# Tuning a helical minibinder against 7,8-dihydroneopterin aldolase

The starting design is a 67-residue minibinder that lays its second and third helices across strands and loops of its target, 7,8-dihydroneopterin aldolase from Syntrophomonadaceae.

Target: MDSIILKGLEFMACHGVLPQEKSEPQPFIVDAHLYLDLRAAAVSDDLARGVDYSQVYQSIEAVVQGSTFNLIETLAENIARRILEEYPVEAAAITVKKPQAPMPGPFQYAGVHIFRERS

Starting design: MTVDERYEELAAAFRAYGLEKLFRNLERIYEQYRASPSEAREDQLARLLRMYERFFERQVARREAAR

The predicted pose of the binder on its target:
């Protein structure tokens, strides 16, 4: 299935279970794949027949920075829900990466990947 | 430039712009690196420094665009 891809979106935000994570921003990286048939937009060369990925960026930013969640699973779920509510897409795949997750040793990131279909 | 020099320079920049709260979590990562240095912790810190540097540049650009 065709998709629109937003990869490597970087945000400074507060998410996590620890008290300092709720008040002290840290980096999060979001990837989003929006699944829809792209032919109508592609054939017409008309943005009105497609999905504006700059608006999708703003929708994601609003979720990431508009709340403080305990779990990155919850953050990813809320991003997917917002996308499916606001855009005429059949499904969304969301990855959230947390490079400063509290861990006993060094690592690149902790992350989640979810897939949600329009119900 | 070493990760220590990059960290100190960036920390000073954040303080000068009144953005201290935004780097407290990076400060904890830096303290972990200093307490138990390793190649893996240095690599972690270097990646995070690049992310914070990009964030700082965006903050400066936003302030200049708002003038």
């Amino acid at each position: 299935m065709d998709s629109i891809i937003l990869k490597g979106l970087e945000f400074m935000a507060c998410h996590g279970v620890l008290p300092q994570e709720k008040s002290e921003p840290q980096p999060f990286i979001v990837d989003a794949h929006l699944y829809l048939d792209l032919r109508a937009a592609a054939v017409s060369d008309d943005l009105a027949r497609g999905v504006d990925y700059s608006q999708v960026y703003q929708s994601i930013e609003a979720v990431v920075q508009g709340s403080t969640f305990n779990l990155i699973e919850t953050l990813a779920e809320n991003i997917a829900r917002r996308i499916l509510e606001e855009y005429p897409v059949e499904a969304a795949a969301i990855t959230v990466k947390k490079p400063q997750a509290p861990m006993p040793g060094p690592f690149q990131y902790a992350g989640v990947h979810i897939f949600r279909e329009r119900s | 430039m070493t990760v220590d020099e990059r960290y100190e320079e960036l920390a000073a920049a954040f303080r000068a712009y009144g953005l201290e709260k935004l780097f407290r979590n990076l400060e904890r990562i830096y303290e972990q690196y200093r307490a138990s240095p390793s190649e893996a912790r240095e690599d972690q810190l270097a990646r995070l420094l690049r992310m914070y540097e990009r964030f700082f540049e965006r903050q400066v650009a936003r302030r200049e665009a708002a003038r």

Helix 2 follows the target's Ser23 to Gln26, while helix 3 spans target Glu10, Met12, Pro27 and the loop from Pro99 to Gln108.

All structures and binding outcomes here are computed, not measured. Each trial mutates the parent, meaning the best binder so far, and is compared with it.

## Ala40→Gly

Ala40, in helix 3, rests against target Pro106. Is binding preserved with glycine?

Prediction: Yes, essentially, and the parent stays. Glycine only grazes Pro106, suggesting that alanine's methyl group contributes little.

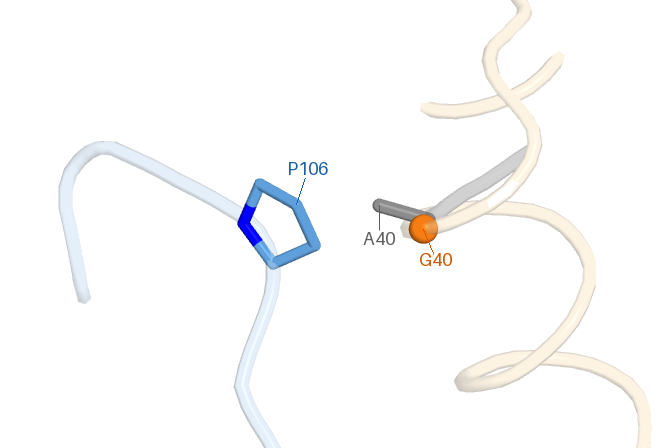
Ala40→Gly beside target Pro106, with old side chains gray, new ones orange and target residues blue. Only one of the repeated predictions is pictured each time, with dashes for its possible hydrogen bonds; the text follows the consensus of the predictions, so the two can differ.

## Arg24→Lys/Leu48→His

Arg24, in helix 2, forms a salt bridge with target Glu24. Leu48, in helix 3, touches target Pro99 and Gln100. True or false: variant and parent bind about equally?

Prediction: True, so the parent stays. Both replacements touch the same partners, though lysine lacks the salt bridge. A new bridge from binder Arg58 to target Glu10 may compensate.

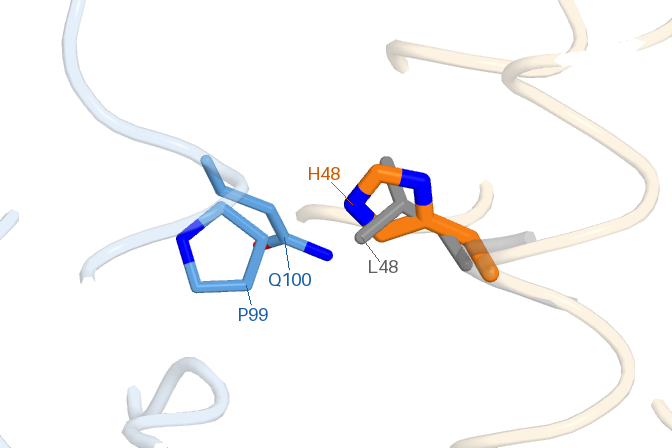
Leu48→His with target Pro99 and Gln100.

## Met51→Tyr

Met51, in helix 3, nestles among target Glu10, Pro27, Ile29 and Pro99. Is tyrosine likely to strengthen binding?

Prediction: No, it probably weakens it, and the mutation is dropped. The variant cannot be placed reliably on the target. A rigid ring may not fit where flexible methionine does.

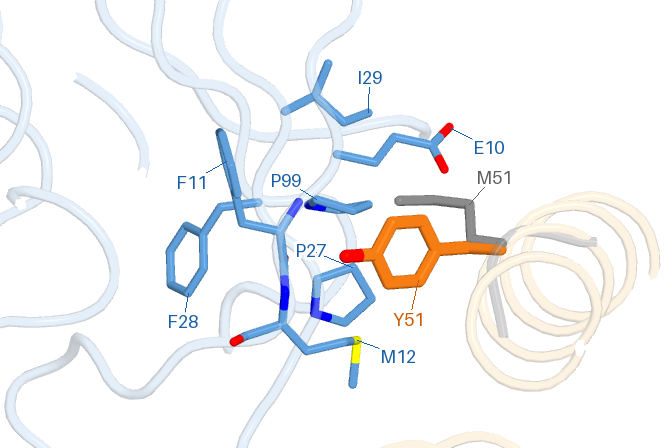
Met51→Tyr overlaid on the parent's pose, with target Glu10, Met12, Pro27, Ile29 and Pro99.

## Leu26→Ile

Leu26, in helix 2, just brushes target Gln100. Does binding survive a switch to isoleucine?

Prediction: Yes, about unchanged, and the parent stays. Isoleucine is equally peripheral, and its similar bulk may suffice, although neighboring binder residues lose some contacts.

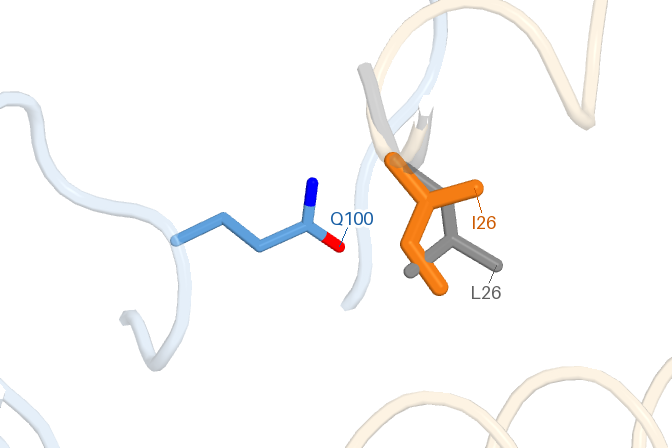
Leu26→Ile near target Gln100.

## Tyr52→Ala

Tyr52, in helix 3, lies against target Met12, Pro27 and Gln100, and hydrogen-bonds to Gln100. True or false: the alanine variant binds about as well as the parent?

Prediction: True, and the parent stays. Alanine makes no lasting target contact, but binder Asn25 now hydrogen-bonds to Gln100 and binder Arg58 pairs with target Glu10, perhaps offsetting the loss.

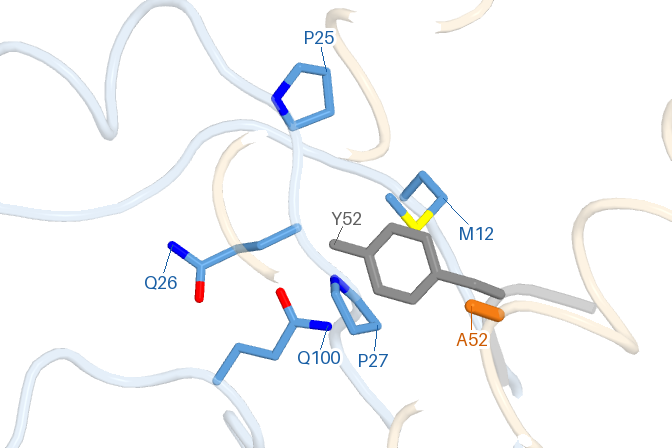
Tyr52→Ala with target Met12, Pro27 and Gln100.

## Arg28→His/Ala40→Val

Arg28, in helix 2, touches target Gln20 and forms a salt bridge with target Glu24. Ala40 meets target Pro106. Is this pair likely to strengthen binding?

Prediction: No, it probably weakens it greatly, and the pair is discarded. No dependable binding arrangement emerges. Losing arginine's charge or crowding Pro106 could be responsible.

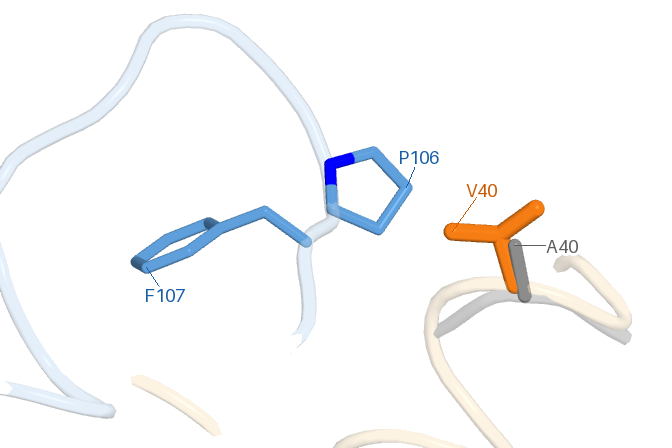
Ala40→Val overlaid on the parent's pose, with target Pro106 and Phe107.

## Leu26→Val

Leu26 has only its glancing contact with target Gln100. Is binding preserved with valine?

Prediction: No, it's reduced, and leucine stays. The variant's placement is uncertain, and target contacts don't explain the drop. Since isoleucine is tolerated, the smaller valine may underfill the binder's own core.

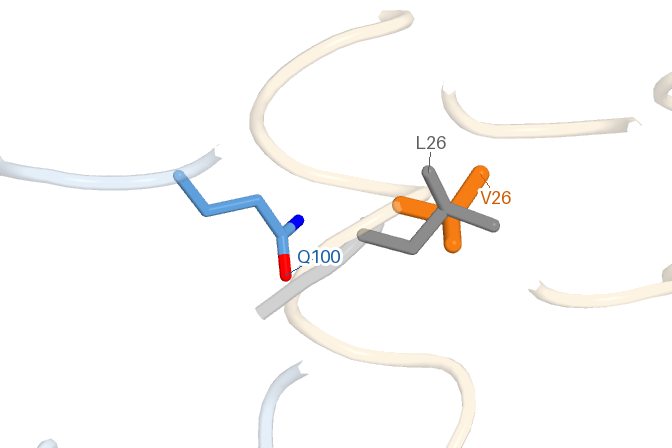
Leu26→Val near target Gln100.

## Leu22→Tyr

Leu22, in helix 2, sits against target Pro25. True or false: the tyrosine variant and the parent bind about equally?

Prediction: False; the variant binds far better and becomes the parent. Tyrosine keeps Pro25 and also reaches target Met12. Its broad ring plausibly covers these nonpolar side chains well enough to outweigh the loss of binder Arg24's salt bridge.

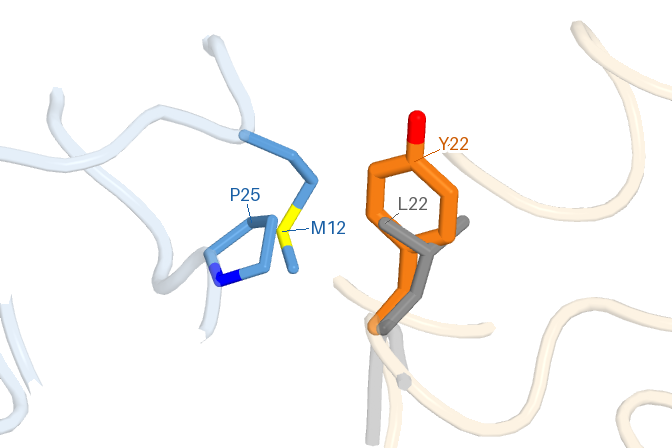
Leu22→Tyr with target Met12 and Pro25.

## Leu48→Trp

Leu48 leans on target Pro99 and Gln100. Is tryptophan likely to strengthen binding?

Prediction: No, it's probably neutral, and the parent stays. Tryptophan keeps both partners and hydrogen-bonds to Pro99's backbone. Binder Arg41, Arg47 and Met51 give up contacts, possibly canceling the gain.

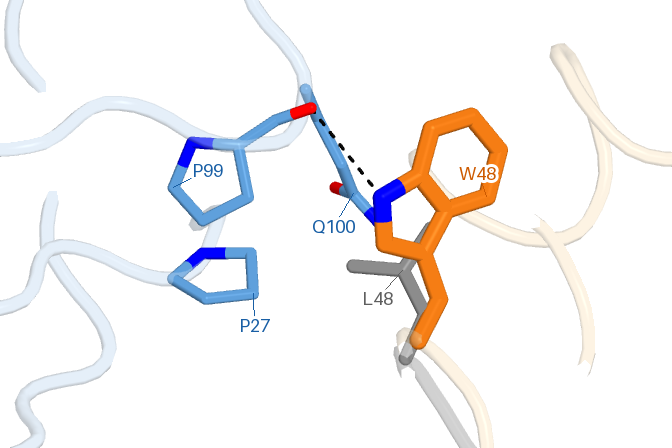
Leu48→Trp with target Pro27, Pro99 and Gln100.

## Asn25→Ser

Asn25, in helix 2, hydrogen-bonds to the target backbone at Glu24 and Pro25 and touches target Gln26. Is binding preserved with serine?

Prediction: Preserved and improved, making this the new parent. Serine keeps the Pro25 bond and Gln26 contact, and trades the Glu24 bond for one to target Gln100. Its short hydroxyl side chain may fit better between the two loops.

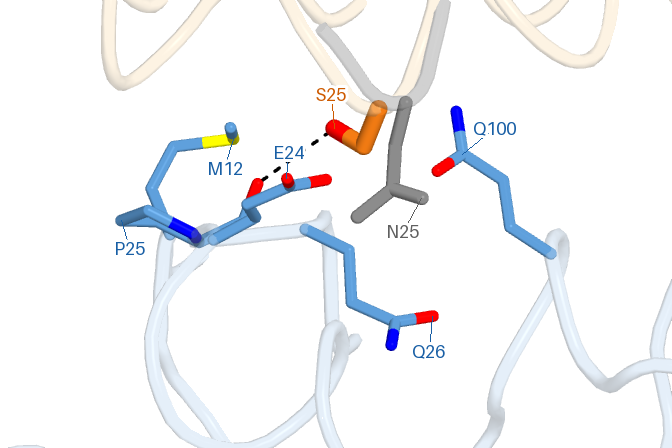
Asn25→Ser with target Glu24, Pro25, Gln26 and Gln100.

## Leu48→Asn/Met51→Ile

Leu48 contacts target Pro99 and Gln100, while Met51 lies in the patch around target Pro27. True or false: this variant and the parent bind about equally?

Prediction: False; the variant binds better, and both mutations carry forward. Asn48 hydrogen-bonds to Gln100, a natural pairing of amides, while Ile51 touches only Pro27. Binder Arg41 gains target Gly105, and binder Arg58 pairs with target Glu10. These polar and peripheral gains may outweigh the lost packing, but neither mutation can be credited alone.

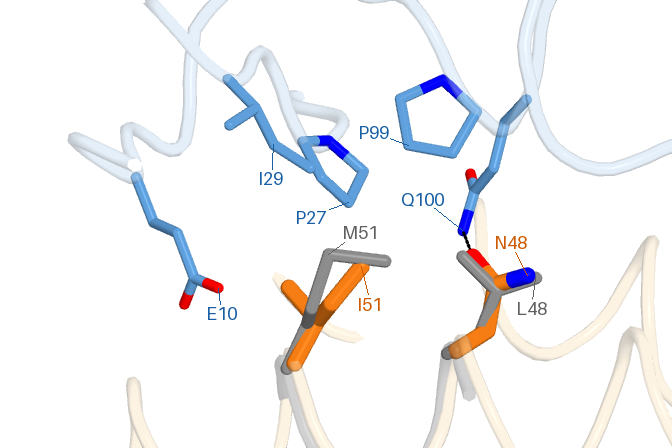
Leu48→Asn/Met51→Ile with target Glu10, Pro27, Ile29, Pro99 and Gln100.

## Ala11→Ser

Ala11, in helix 1, has no persistent contact with the target. Is serine likely to strengthen binding?

Prediction: No, it's probably neutral, and the parent stays. Serine also lies away from the interface, so its hydroxyl presumably has nothing to offer the target.

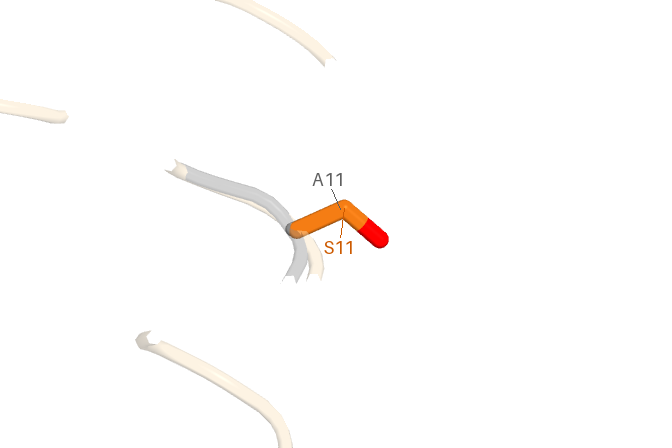
Ala11→Ser, with no target residue close enough to draw.

## Ala40→Leu/Arg54→Val

Ala40 touches target Pro106, and Arg54, in helix 3, forms a salt bridge with target Glu10. Is binding preserved when both change?

Prediction: No, it's reduced, and the parent stays. Leucine still meets Pro106, but valine hardly reaches Glu10. Binder Arg58 also loses Glu10, and binder Gln44 and Arg47 lose contacts with target Pro106 and Phe107. Lost charge pairing is a plausible cause, though leucine's bulk may contribute.

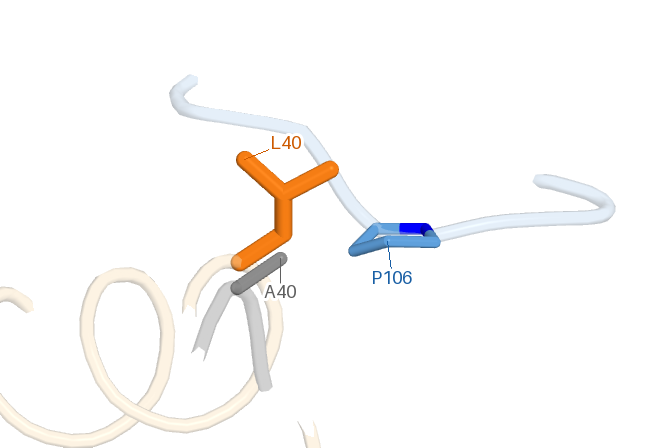
Ala40→Leu beside target Pro106.

## Gln44→Tyr

Gln44, in helix 3, lies against target Pro106 in the current parent. True or false: the tyrosine variant binds about equally?

Prediction: False; it binds worse, and glutamine stays. Tyrosine contacts target Phe107 and hydrogen-bonds to target Pro99's backbone, but leaves Pro106, while binder Arg41 loses target Gly105. The ring may disturb the fit along this loop.

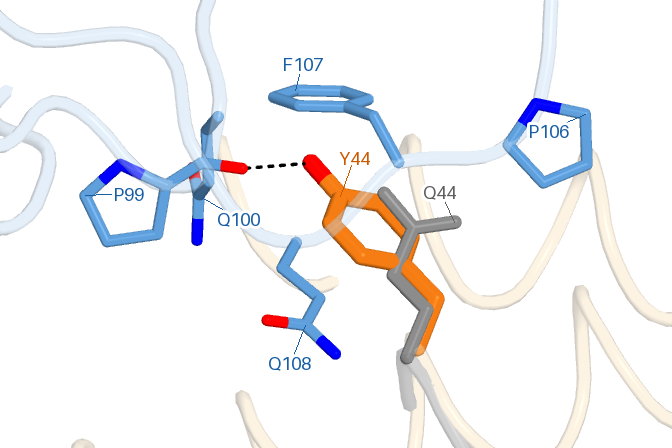
Gln44→Tyr with target Pro99, Pro106 and Phe107.

## Ala40→Gly/Tyr52→His

Ala40 meets target Pro106. Tyr52 touches target Met12 and Pro27 and hydrogen-bonds to target Gln100. Is this pair likely to strengthen binding?

Prediction: No, it's probably neutral, and the parent stays. Glycine skims Pro106, while histidine keeps Met12 and the Gln100 bond but loses Pro27. As with the earlier single mutations, both positions seem to tolerate smaller residues.

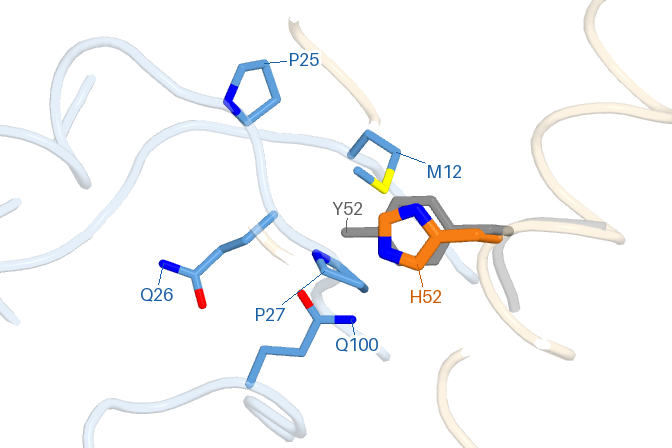
Tyr52→His with target Met12, Pro27 and Gln100.

## Arg28→Tyr/Gln44→Leu

Arg28 pairs with target Glu24, and Gln44 rests on target Pro106. Is binding preserved in this variant?

Prediction: No, it's sharply reduced, and the parent stays. Tyr28 finds no stable partner, Leu44 only grazes target Pro99 and Phe107, and binder Ser25 loses target Pro25 and Gln26. Losing the salt bridge may loosen helix 2, but the mutations' effects cannot be separated.

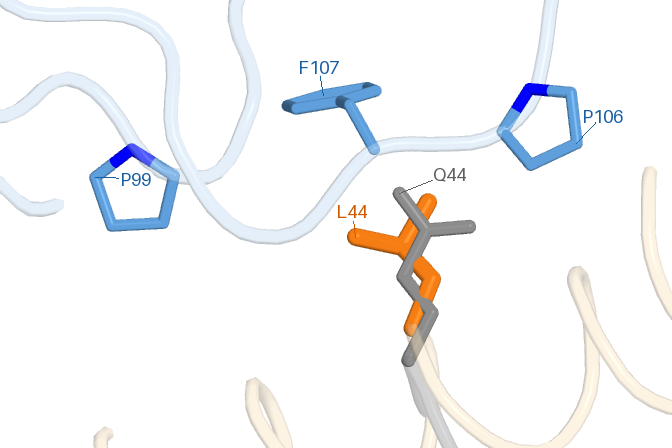
Gln44→Leu with target Pro99, Pro106 and Phe107.

## The resulting design

The best design carries Leu22→Tyr/Asn25→Ser/Leu48→Asn/Met51→Ile. It is predicted to bind far better than the start, with a confidently modelled interface.

Final design: MTVDERYEELAAAFRAYGLEKYFRSLERIYEQYRASPSEAREDQLARNLRIYERFFERQVARREAAR

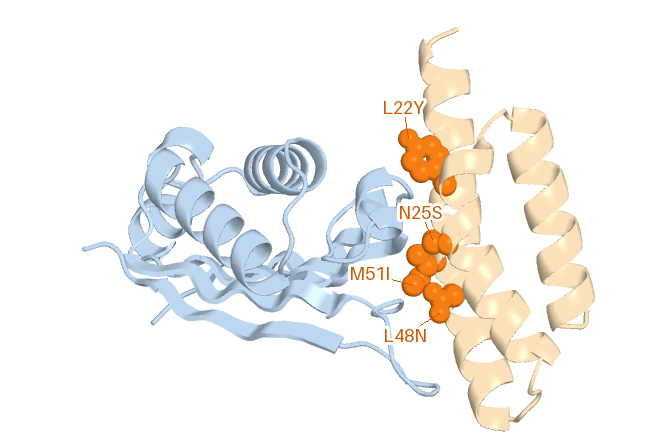
The final complex, with the target pale blue, the binder pale orange and side chains changed from the start as orange spheres.

## What this target wants

The predictions favor an aromatic ring at binder position 22, covering target Met12 and Pro25, and a small hydrogen-bonding residue at 25, linking target Pro25 and Gln100. They also favor the combination of an amide at 48, facing Gln100, and a compact nonpolar residue at 51, on target Pro27.

Around that center, they favor keeping binder Arg28 opposite target Glu24, Arg54 and Arg58 opposite target Glu10, and Gln44 with a small residue at 40 beside target Pro106. The evidence on Arg28, Arg54 and larger residues at 40 comes only from paired mutations, and Arg58 is never mutated.

Binder position 52 is forgiving despite its contacts. The single mutations to avoid, by these predictions, are tyrosine at 44 or 51 and valine at 26.